How does a binder grip a flat stretch of β-strands where greasy, polar and oppositely charged side chains lie close together? That is the problem posed by this site on a bacterial DUF503 domain-containing protein, and the binder here is a nanobody. Structures and outcomes alike come from computational prediction, and none is measured.

Target sequence: MIIGVLTLDFFLAYSHSLKEKRRFINSFIGRIQHRFNVSVSEVDFQDSWQRARIAVALVNSEGSMVRQVMDKILAEANDYPEAVLSGHKLDLY

Starting nanobody: QVQLVESGGGLVQAGGSLRLSCAASGFTFRPQLMAWYRQAPGKEREWVAAIVTENDKKKYADSVKGRFTISRDNAKNTVYLQMNSLKPEDTAVYYCYVISDEEYWGQGTQVTVSA

Predicted starting complex, target first:
Amino acid sequence: MIIGVLTLDFFLAYSHSLKEKRRFINSFIGRIQHRFNVSVSEVDFQDSWQRARIAVALVNSEGSMVRQVMDKILAEANDYPEAVLSGHKLDLY
Amino acid sequence: QVQLVESGGGLVQAGGSLRLSCAASGFTFRPQLMAWYRQAPGKEREWVAAIVTENDKKKYADSVKGRFTISRDNAKNTVYLQMNSLKPEDTAVYYCYVISDEEYWGQGTQVTVSA
């Protein structure tokens, strides 16, 4: 059993309020959950208008499948409009 | 202790240029992102430009695209803002902003653009 956790750090350059931030968060999480069979949630910086930390979790029997899915999600995050991916980390357990 | 030291501000005529610098030191963790904000009198602080340190991906506010260029010197842990074709609307205090383990703000440097 392999558990993958992808942590994504976003800088939200155009956010001027927590409401605008939540719009981005809901849009990104919704898109990822719709397209991938993963668990995804905001896990830090809930009180910041300009930052978001989103974690994505996936369990599989094969680490290669975890990496393939997470690479696709990372590519989505890197190209997402109105946010700048400032950091990321993939942990396997 | 983390320190951000901004320099390069001043008075310039419309159409002119300035280059801002922010020297960053004292970080235990490498910066993930470096950025510039500005605040004009009576207005909220607004984002201007950002650079991701890992891959040098750059992003600009619409109001400055084509006129401002963000860059950095990784060896010196310094971020720059080249400001060209300056307008009176660009008059503000410019702040350096850095994300590493936490968020850090500089003291600000005044830029004044006269007509």
């Amino acid at each position: 059993m392999i558990i993958g956790v992808l942590t994504l750090d976003f800088f939200l350059a155009y956010s001027h309020s927590l409401k605008e931030k939540r719009r981005f968060i809901n849009s990104f999480i919704g898109r990822i959950q719709h397209r991938f069979n993963v668990s995804v949630s905001e896990v830090d910086f809930q009180d910041s208008w300009q930052r978001a930390r989103i974690a994505v979790a996936l369990v599989n029997s094969e680490g290669s499948m975890v990496r393939q899915v997470m690479d696709k999600i990372l590519a989505e995050a890197n190209d997402y409009p109105e946010a700048v991916l400032s950091g990321h980390k993939l942990d396997l357990y | 202790q983390v320190q951000l030291v901004e320099s390069g501000g001043g008075l310039v005529q419309a159409g002119g240029s300035l280059r801002l610098s922010c020297a960053a030191s004292g970080f235990t963790f490498r910066p993930q992102l470096m950025a510039w904000y500005r605040q004009a009198p009576g207005k909220e602080r607004e984002w201007v430009a950002a650079i991701v340190t890992e891959n040098d991906k750059k992003k600009y506010a619409d109001s400055v695209k084509g006129r401002f260029t963000i860059s950095r010197d990784n060896a010196k842990n310094t971020v720059y803002l080249q400001m060209n074709s300056l307008k009176p609307e660009d008059t503000a205090v410019y702040y350096c902003y850095v994300i590493s383990d936490e968020e850090y703000w500089g003291q600000g440097t005044q830029v004044t653009v006269s007509a």

Residues are numbered sequentially along each chain, without an antibody numbering scheme. At the start, the binder's Leu33, Tyr37, Trp47, Ala50, Tyr97 and Ile99 surround target Phe11. Its Gln32 hydrogen-bonds to target Asp9, and its Glu103 forms a salt bridge with target Arg51. Each trial makes substitutions in the best binder so far, called the incumbent.

Trial 1. What does Y97T+E103R do in CDR3?

Result: It is strongly disfavored by the calculation, with no reliable pose. Threonine removes the ring that lay against target Phe11, and arginine puts a positive charge where Glu103 paired with target Arg51. Either could be responsible.

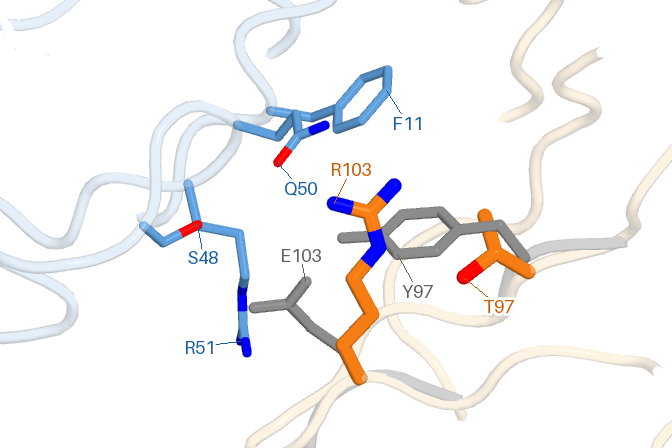
Y97T+E103R laid onto the earlier pose near target Phe11 and Arg51, with old side chains gray, new ones orange and target residues blue. Here and below, any dashes link polar atoms that lie close in one sampled model; the text follows the consensus of the predictions, so the two can differ.

Trial 2. How does K59L+I99E fare?

Result: It is predicted to bind more tightly and becomes the incumbent. In CDR2, Leu59 rests on target Val84 as lysine did, but without a charge. Glu99 trades contact with target Phe11 for a salt bridge to Arg51 and a hydrogen bond to Ser86, which may outweigh its closeness to the target's acidic Asp9. Binder Tyr37 also gains a hydrogen bond to target Gln50.

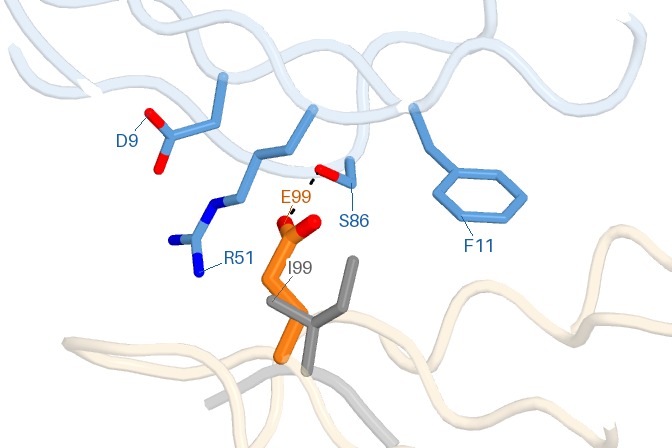
I99E among target Asp9, Phe11, Arg51 and Ser86.

Trial 3. What follows from E99N+S100V?

Result: The pair comes out behind in the prediction. Neutral Asn99 hydrogen-bonds to target Arg51 but cannot form the salt bridge. Val100 only grazes that arginine, which the backbone of Ser100 had hydrogen-bonded. Both changes plausibly loosen CDR3's hold.

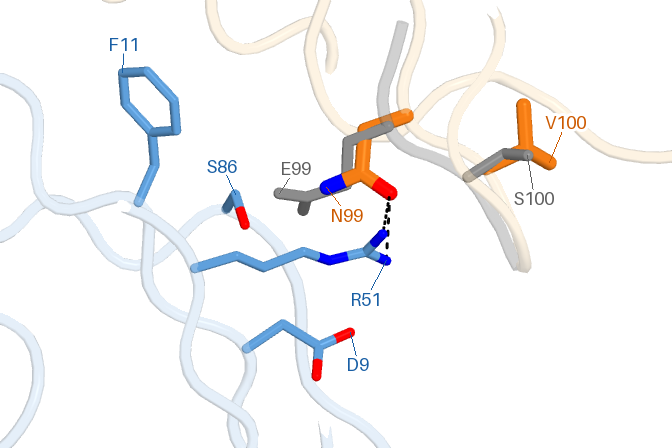
E99N+S100V near target Asp9, Arg51 and Ser86.

Trial 4. Does L33R+E99Y help or hurt?

Result: It is expected to hurt badly, and the model finds no dependable pose. In CDR1, a charged arginine replaces the leucine lying on target Phe11 and Ser86, while Tyr99 removes an acidic partner of target Arg51.

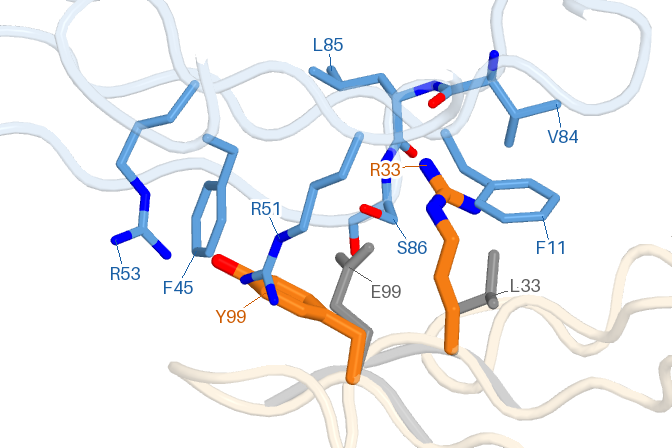
L33R+E99Y laid onto the earlier pose near target Phe11, Arg51 and Ser86.

Trial 5. What about Q32N+L33T?

Result: This variant underperforms severely in silico and has no trustworthy pose. Both side chains shrink, so Asn32 may fall short of target Asp9, and Thr33 probably covers target Phe11 less well than leucine.

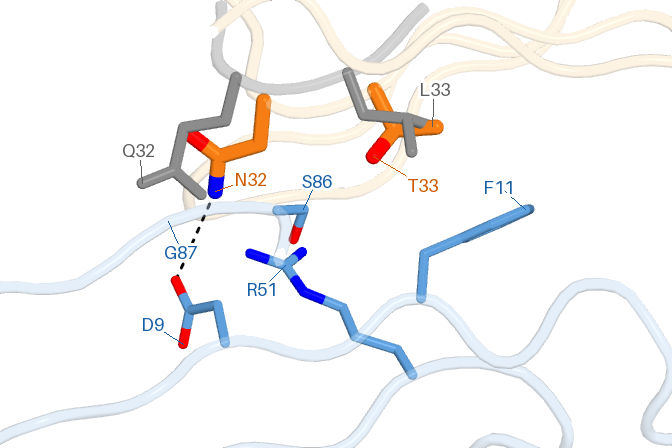
Q32N+L33T near target Asp9, Phe11 and Ser86.

Trial 6. How does K57I+E103D compare?

Result: It is favored by the calculation and carried forward. In the incumbent, Glu103 merely leans on target Arg51; the shorter Asp103 forms a salt bridge with it. Ile57, like the lysine before it, only brushes target Val84, but binder Val52 now settles against that residue. Either change could supply the gain.

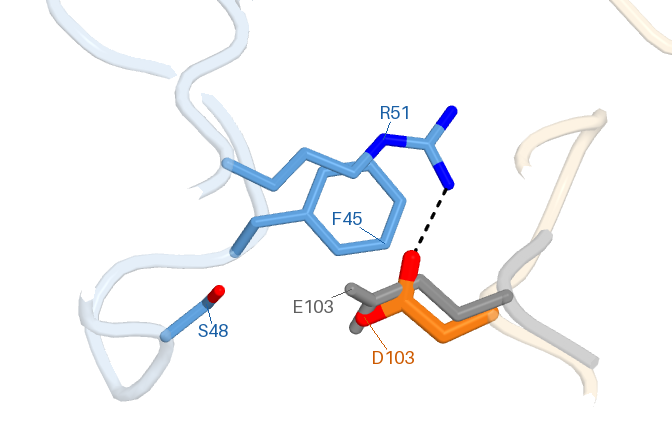
E103D beside target Phe45, Ser48 and Arg51.

Trial 7. What is the effect of Q32E+L59K?

Result: Binding is predicted to be much weaker. Glu32 gains a salt bridge to target Arg51, but replaces a hydrogen bond to target Asp9 with a probable repulsion. Lys59 makes scant contact with target Val84, and the binder's hydrogen bonds to target Gln50 and Tyr14 disappear. A new salt bridge does not guarantee an overall gain.

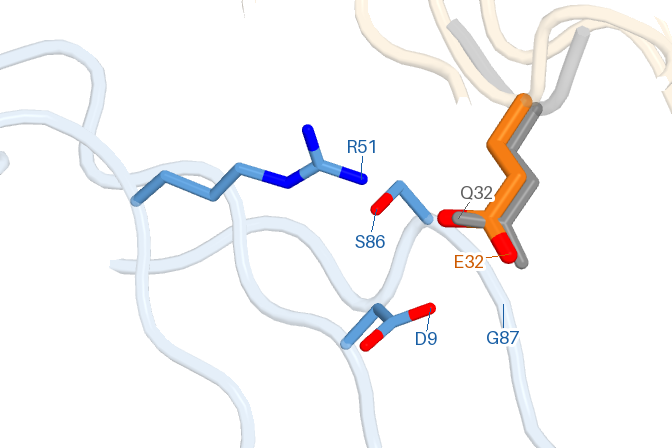
Q32E near target Asp9, Arg51 and Ser86.

Trial 8. How does A50D+Y97F+E102Y fare?

Result: It falls far behind in the prediction, leaving the pose uncertain. Asp50 puts a charge where a small CDR2 alanine touched target Phe11, a likely penalty. Tyr97 had little contact to lose, but Tyr102 might also disturb the backbone hydrogen bond from that position to target Arg51.

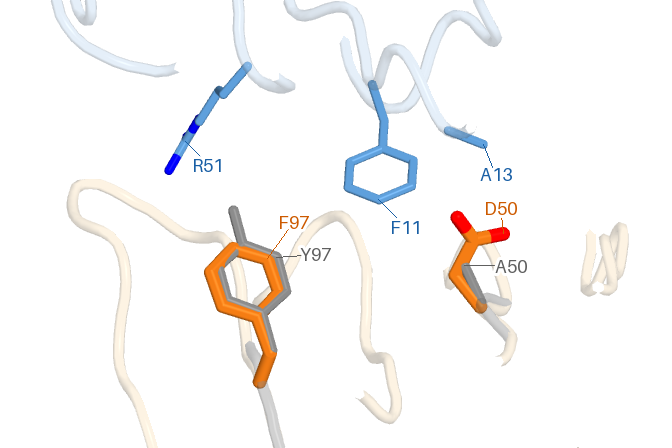
A50D+Y97F laid onto the earlier pose near target Phe11, Ala13 and Arg51.

Trial 9. What does I57L+Y97L do?

Result: The calculation disfavors it. Leu57 sits more fully on target Val84, but binder Val52 loses its contact there. Leu97 has no lasting target contact, and binder Glu102 loses its backbone hydrogen bond to target Arg51. These indirect losses may outweigh the local gain.

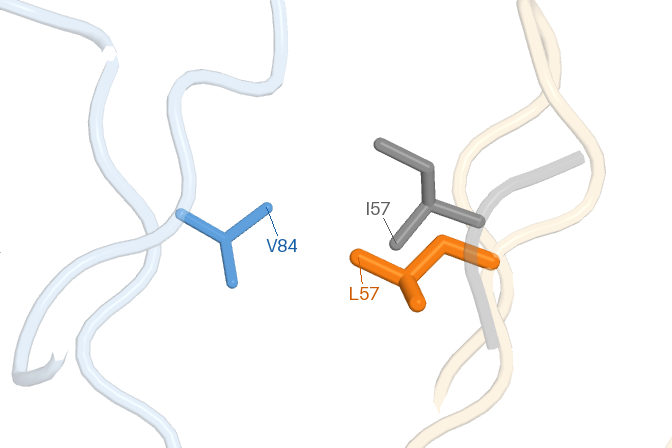
I57L beside target Val84.

Trial 10. What happens with L33Y+D101W?

Result: The variant is predicted to bind far more weakly, and its pose shifts. Tyr33 meets target Gln68 and Asp71 instead of Phe11 and Ser86, Trp101 finds no stable partner, and the hydrogen bonds to target Asp9 and Gln50 vanish. The original fit may lack room for one or both rings.

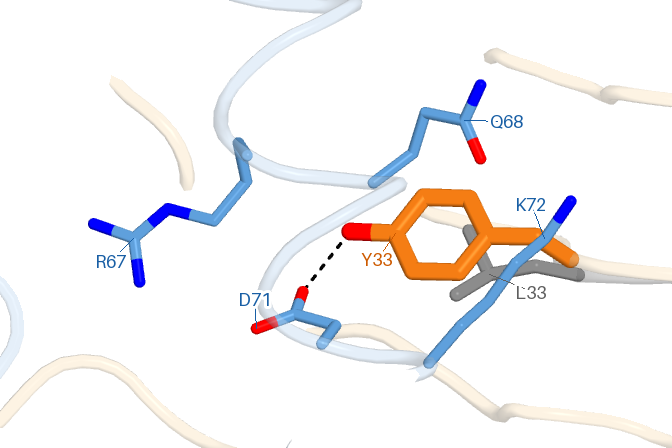
L33Y, with the old binder laid onto the new pose, near target Gln68 and Asp71.

Trial 11. How does T53V+Y97K+E102S compare?

Result: It outperforms the incumbent in silico and replaces it. Neither Val53 nor Lys97 touches the target consistently, and Ser102 keeps the backbone hydrogen bond to target Arg51. Elsewhere, binder Gln32 adds a hydrogen bond to that arginine, Ile57 closes on target Val84, and Glu99 moves away from target Asp9 and Ser86. The benefit appears indirect and cannot be assigned to one substitution.

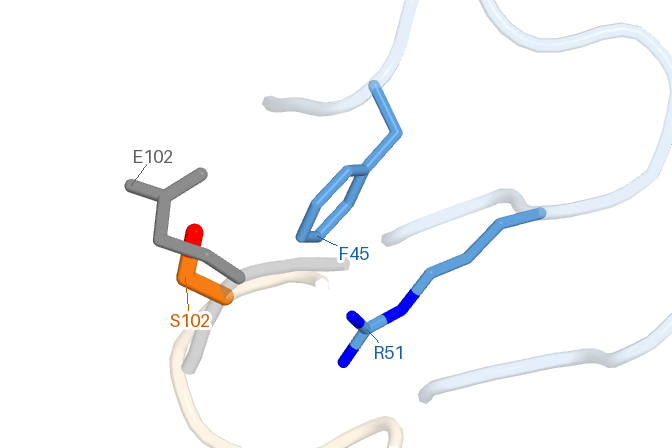
E102S near target Phe45 and Arg51.

Trial 12. What follows from P31I+Q32L in CDR1?

Result: The pair comes out ahead in the prediction and is kept. Leu32 gives up glutamine's hydrogen bonds to target Asp9 and Arg51, and lies against Asp9 and Ser86. Ile31 makes no steady contact, but binder Arg30 now hydrogen-bonds to the backbone of target His88. Replacing proline may let the loop settle differently, and a snug fit may matter more here than polar pairing.

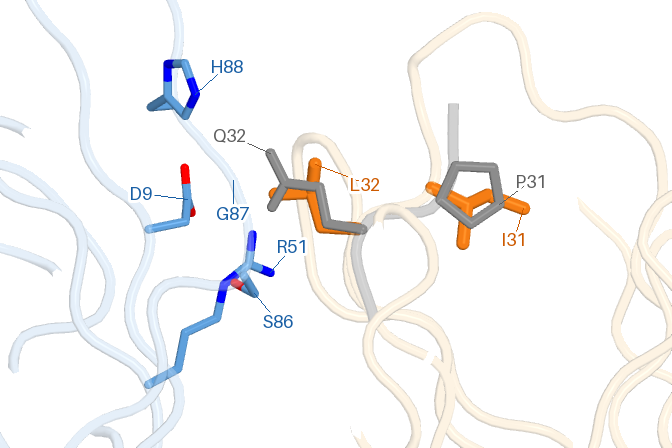
P31I+Q32L near target Asp9, Ser86 and His88.

Trial 13. Does E99L+D101G help or hurt?

Result: It is expected to hurt greatly. Leu99 still touches target Arg51, but the salt bridge is gone. Gly101 remains at the fringe of target Phe45 and Arg53. Losing both negative charges near the target's arginines is a plausible cause, as is a floppier loop.

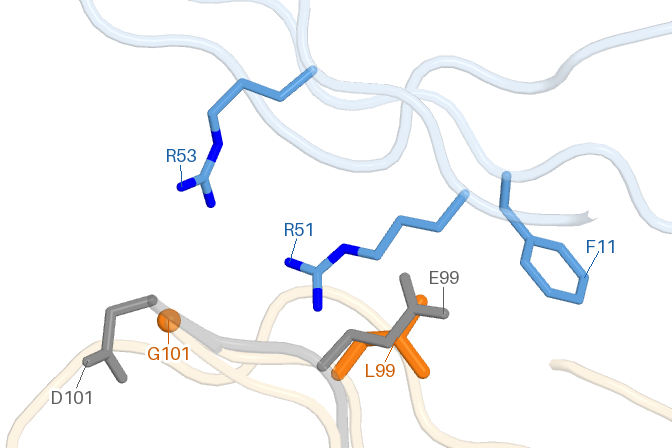
E99L+D101G near target Phe11, Arg51 and Arg53.

Trial 14. What about L32Y+L33D+D103G?

Result: The calculation strongly disfavors it, and the binder docks differently. Tyr32 and Gly103 have no persistent contacts, while Asp33 pairs with target Arg51. That bridge apparently cannot make up for the lost leucine packing and Asp103's own bridge.

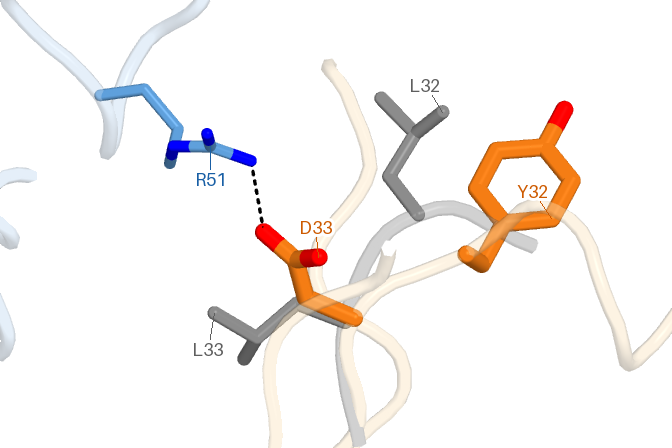
L32Y+L33D, with the old binder laid onto the new pose, near target Arg51.

Trial 15. How does R30A+E99K+S100R fare?

Result: Much weaker binding is predicted, with no reliable pose. Lys99 and Arg100 bring positive charge to positions that engaged target Arg51 and Arg53, so repulsion is a likely cause. Ala30 also removes the side chain that reached target His88.

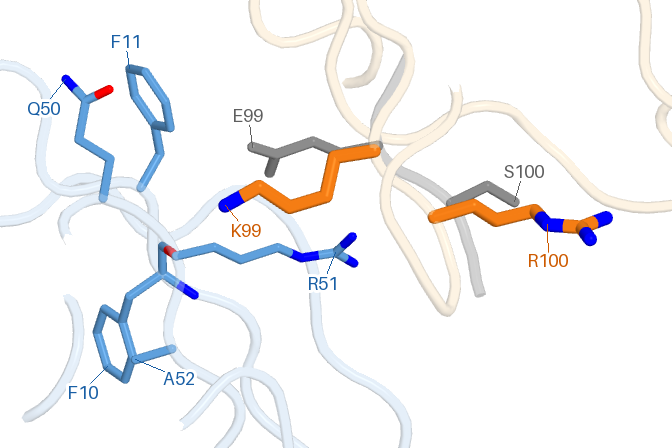
E99K+S100R laid onto the earlier pose near target Phe11, Gln50 and Arg51.

Trial 16. What is the effect of L32Q+D103E?

Result: It underperforms in silico. Gln32 regains its hydrogen bonds to target Asp9 and Arg51, but binder Arg30 loses its link to target His88. Glu103 keeps the salt bridge to target Arg51, which points tentatively to position 32 as the cost.

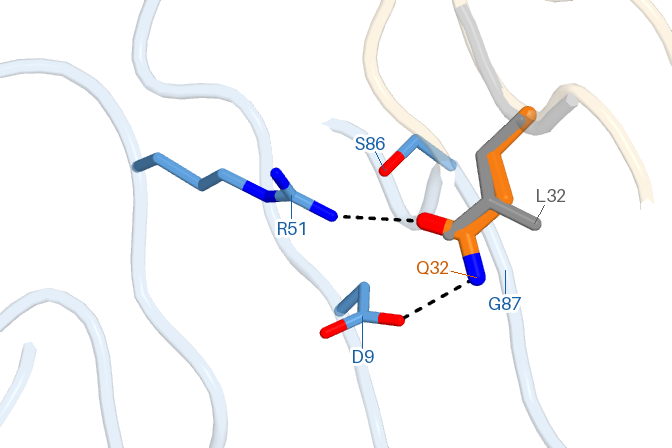
L32Q near target Asp9, Arg51 and Ser86.

Trial 17. What does F29T+R30K+D103E do?

Result: The prediction is essentially unchanged, and the incumbent stays. Thr29, like the phenylalanine it replaces, has no stable contact. Lys30 loses the hydrogen bond to target His88, and Glu103 rests on target Phe45 and Arg51 without a salt bridge. Unless the effects cancel, neither bond is essential, which adds to the suspicion on L32Q in the previous trial.

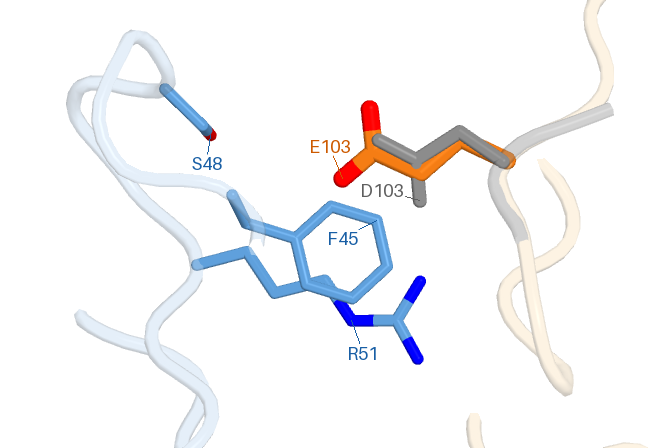
D103E beside target Phe45, Ser48 and Arg51.

Trial 18. How does L33N+S102F compare?

Result: It trails far behind in the prediction. Polar Asn33 hardly reaches target Phe11 and Ser86, and binder Leu32 also slips off Ser86. Phe102 loses the backbone hydrogen bond to target Arg51. Both regions loosen, so either substitution may be at fault.

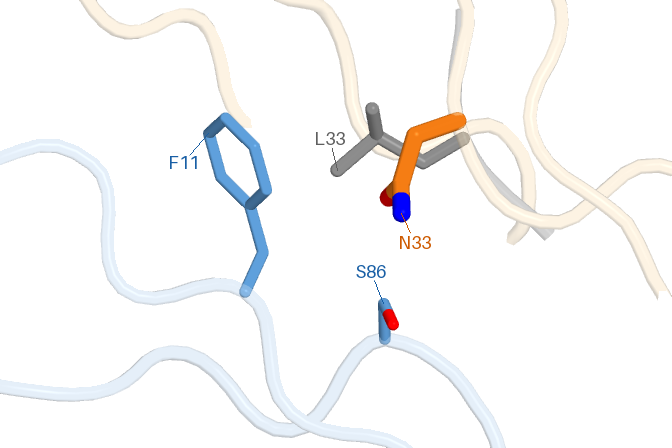
L33N beside target Phe11 and Ser86.

The best design overall is the one from trial 12, which comes out far ahead of the start in the prediction and has a confidently modelled interface. It carries P31I+Q32L+T53V+K57I+K59L+Y97K+I99E+E102S+E103D.

Final sequence: QVQLVESGGGLVQAGGSLRLSCAASGFTFRILLMAWYRQAPGKEREWVAAIVVENDIKLYADSVKGRFTISRDNAKNTVYLQMNSLKPEDTAVYYCKVESDSDYWGQGTQVTVSA

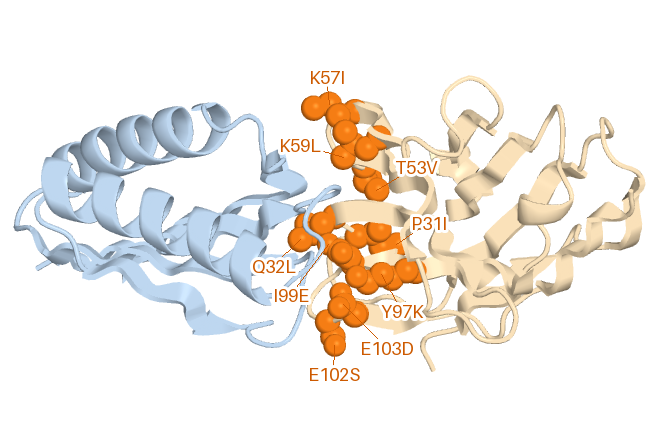
The final complex, with the target pale blue, the binder pale orange and side chains that differ from the start shown as orange spheres.

What does this target want from a binder? The predictions favor nonpolar cover for target Phe11, Ala13, Val84 and Ser86, supplied by the binder's Leu33, Trp47, Ala50, Val52 and Leu59. Every variant that replaces Leu33 fares far worse, although each carries other changes too. Beside target Asp9, leucine appears to suit binder position 32 best among the residues tried. Binder Tyr37 and the backbone of Tyr60 add hydrogen bonds to target Gln50 and Tyr14.

Around target Arg51, the predictions favor an acidic CDR3: glutamate at 99, aspartate or possibly glutamate at 103, and small serines at 100 and 102, whose backbones hydrogen-bond to the arginine. They argue against positive charge at 99, 100 or 103, charged or polar groups at 33 and 50, an acid at 32, and bulky rings at 32, 33, 101 or 102. Because the substitutions are all tested in combination, these preferences for individual positions remain inferences.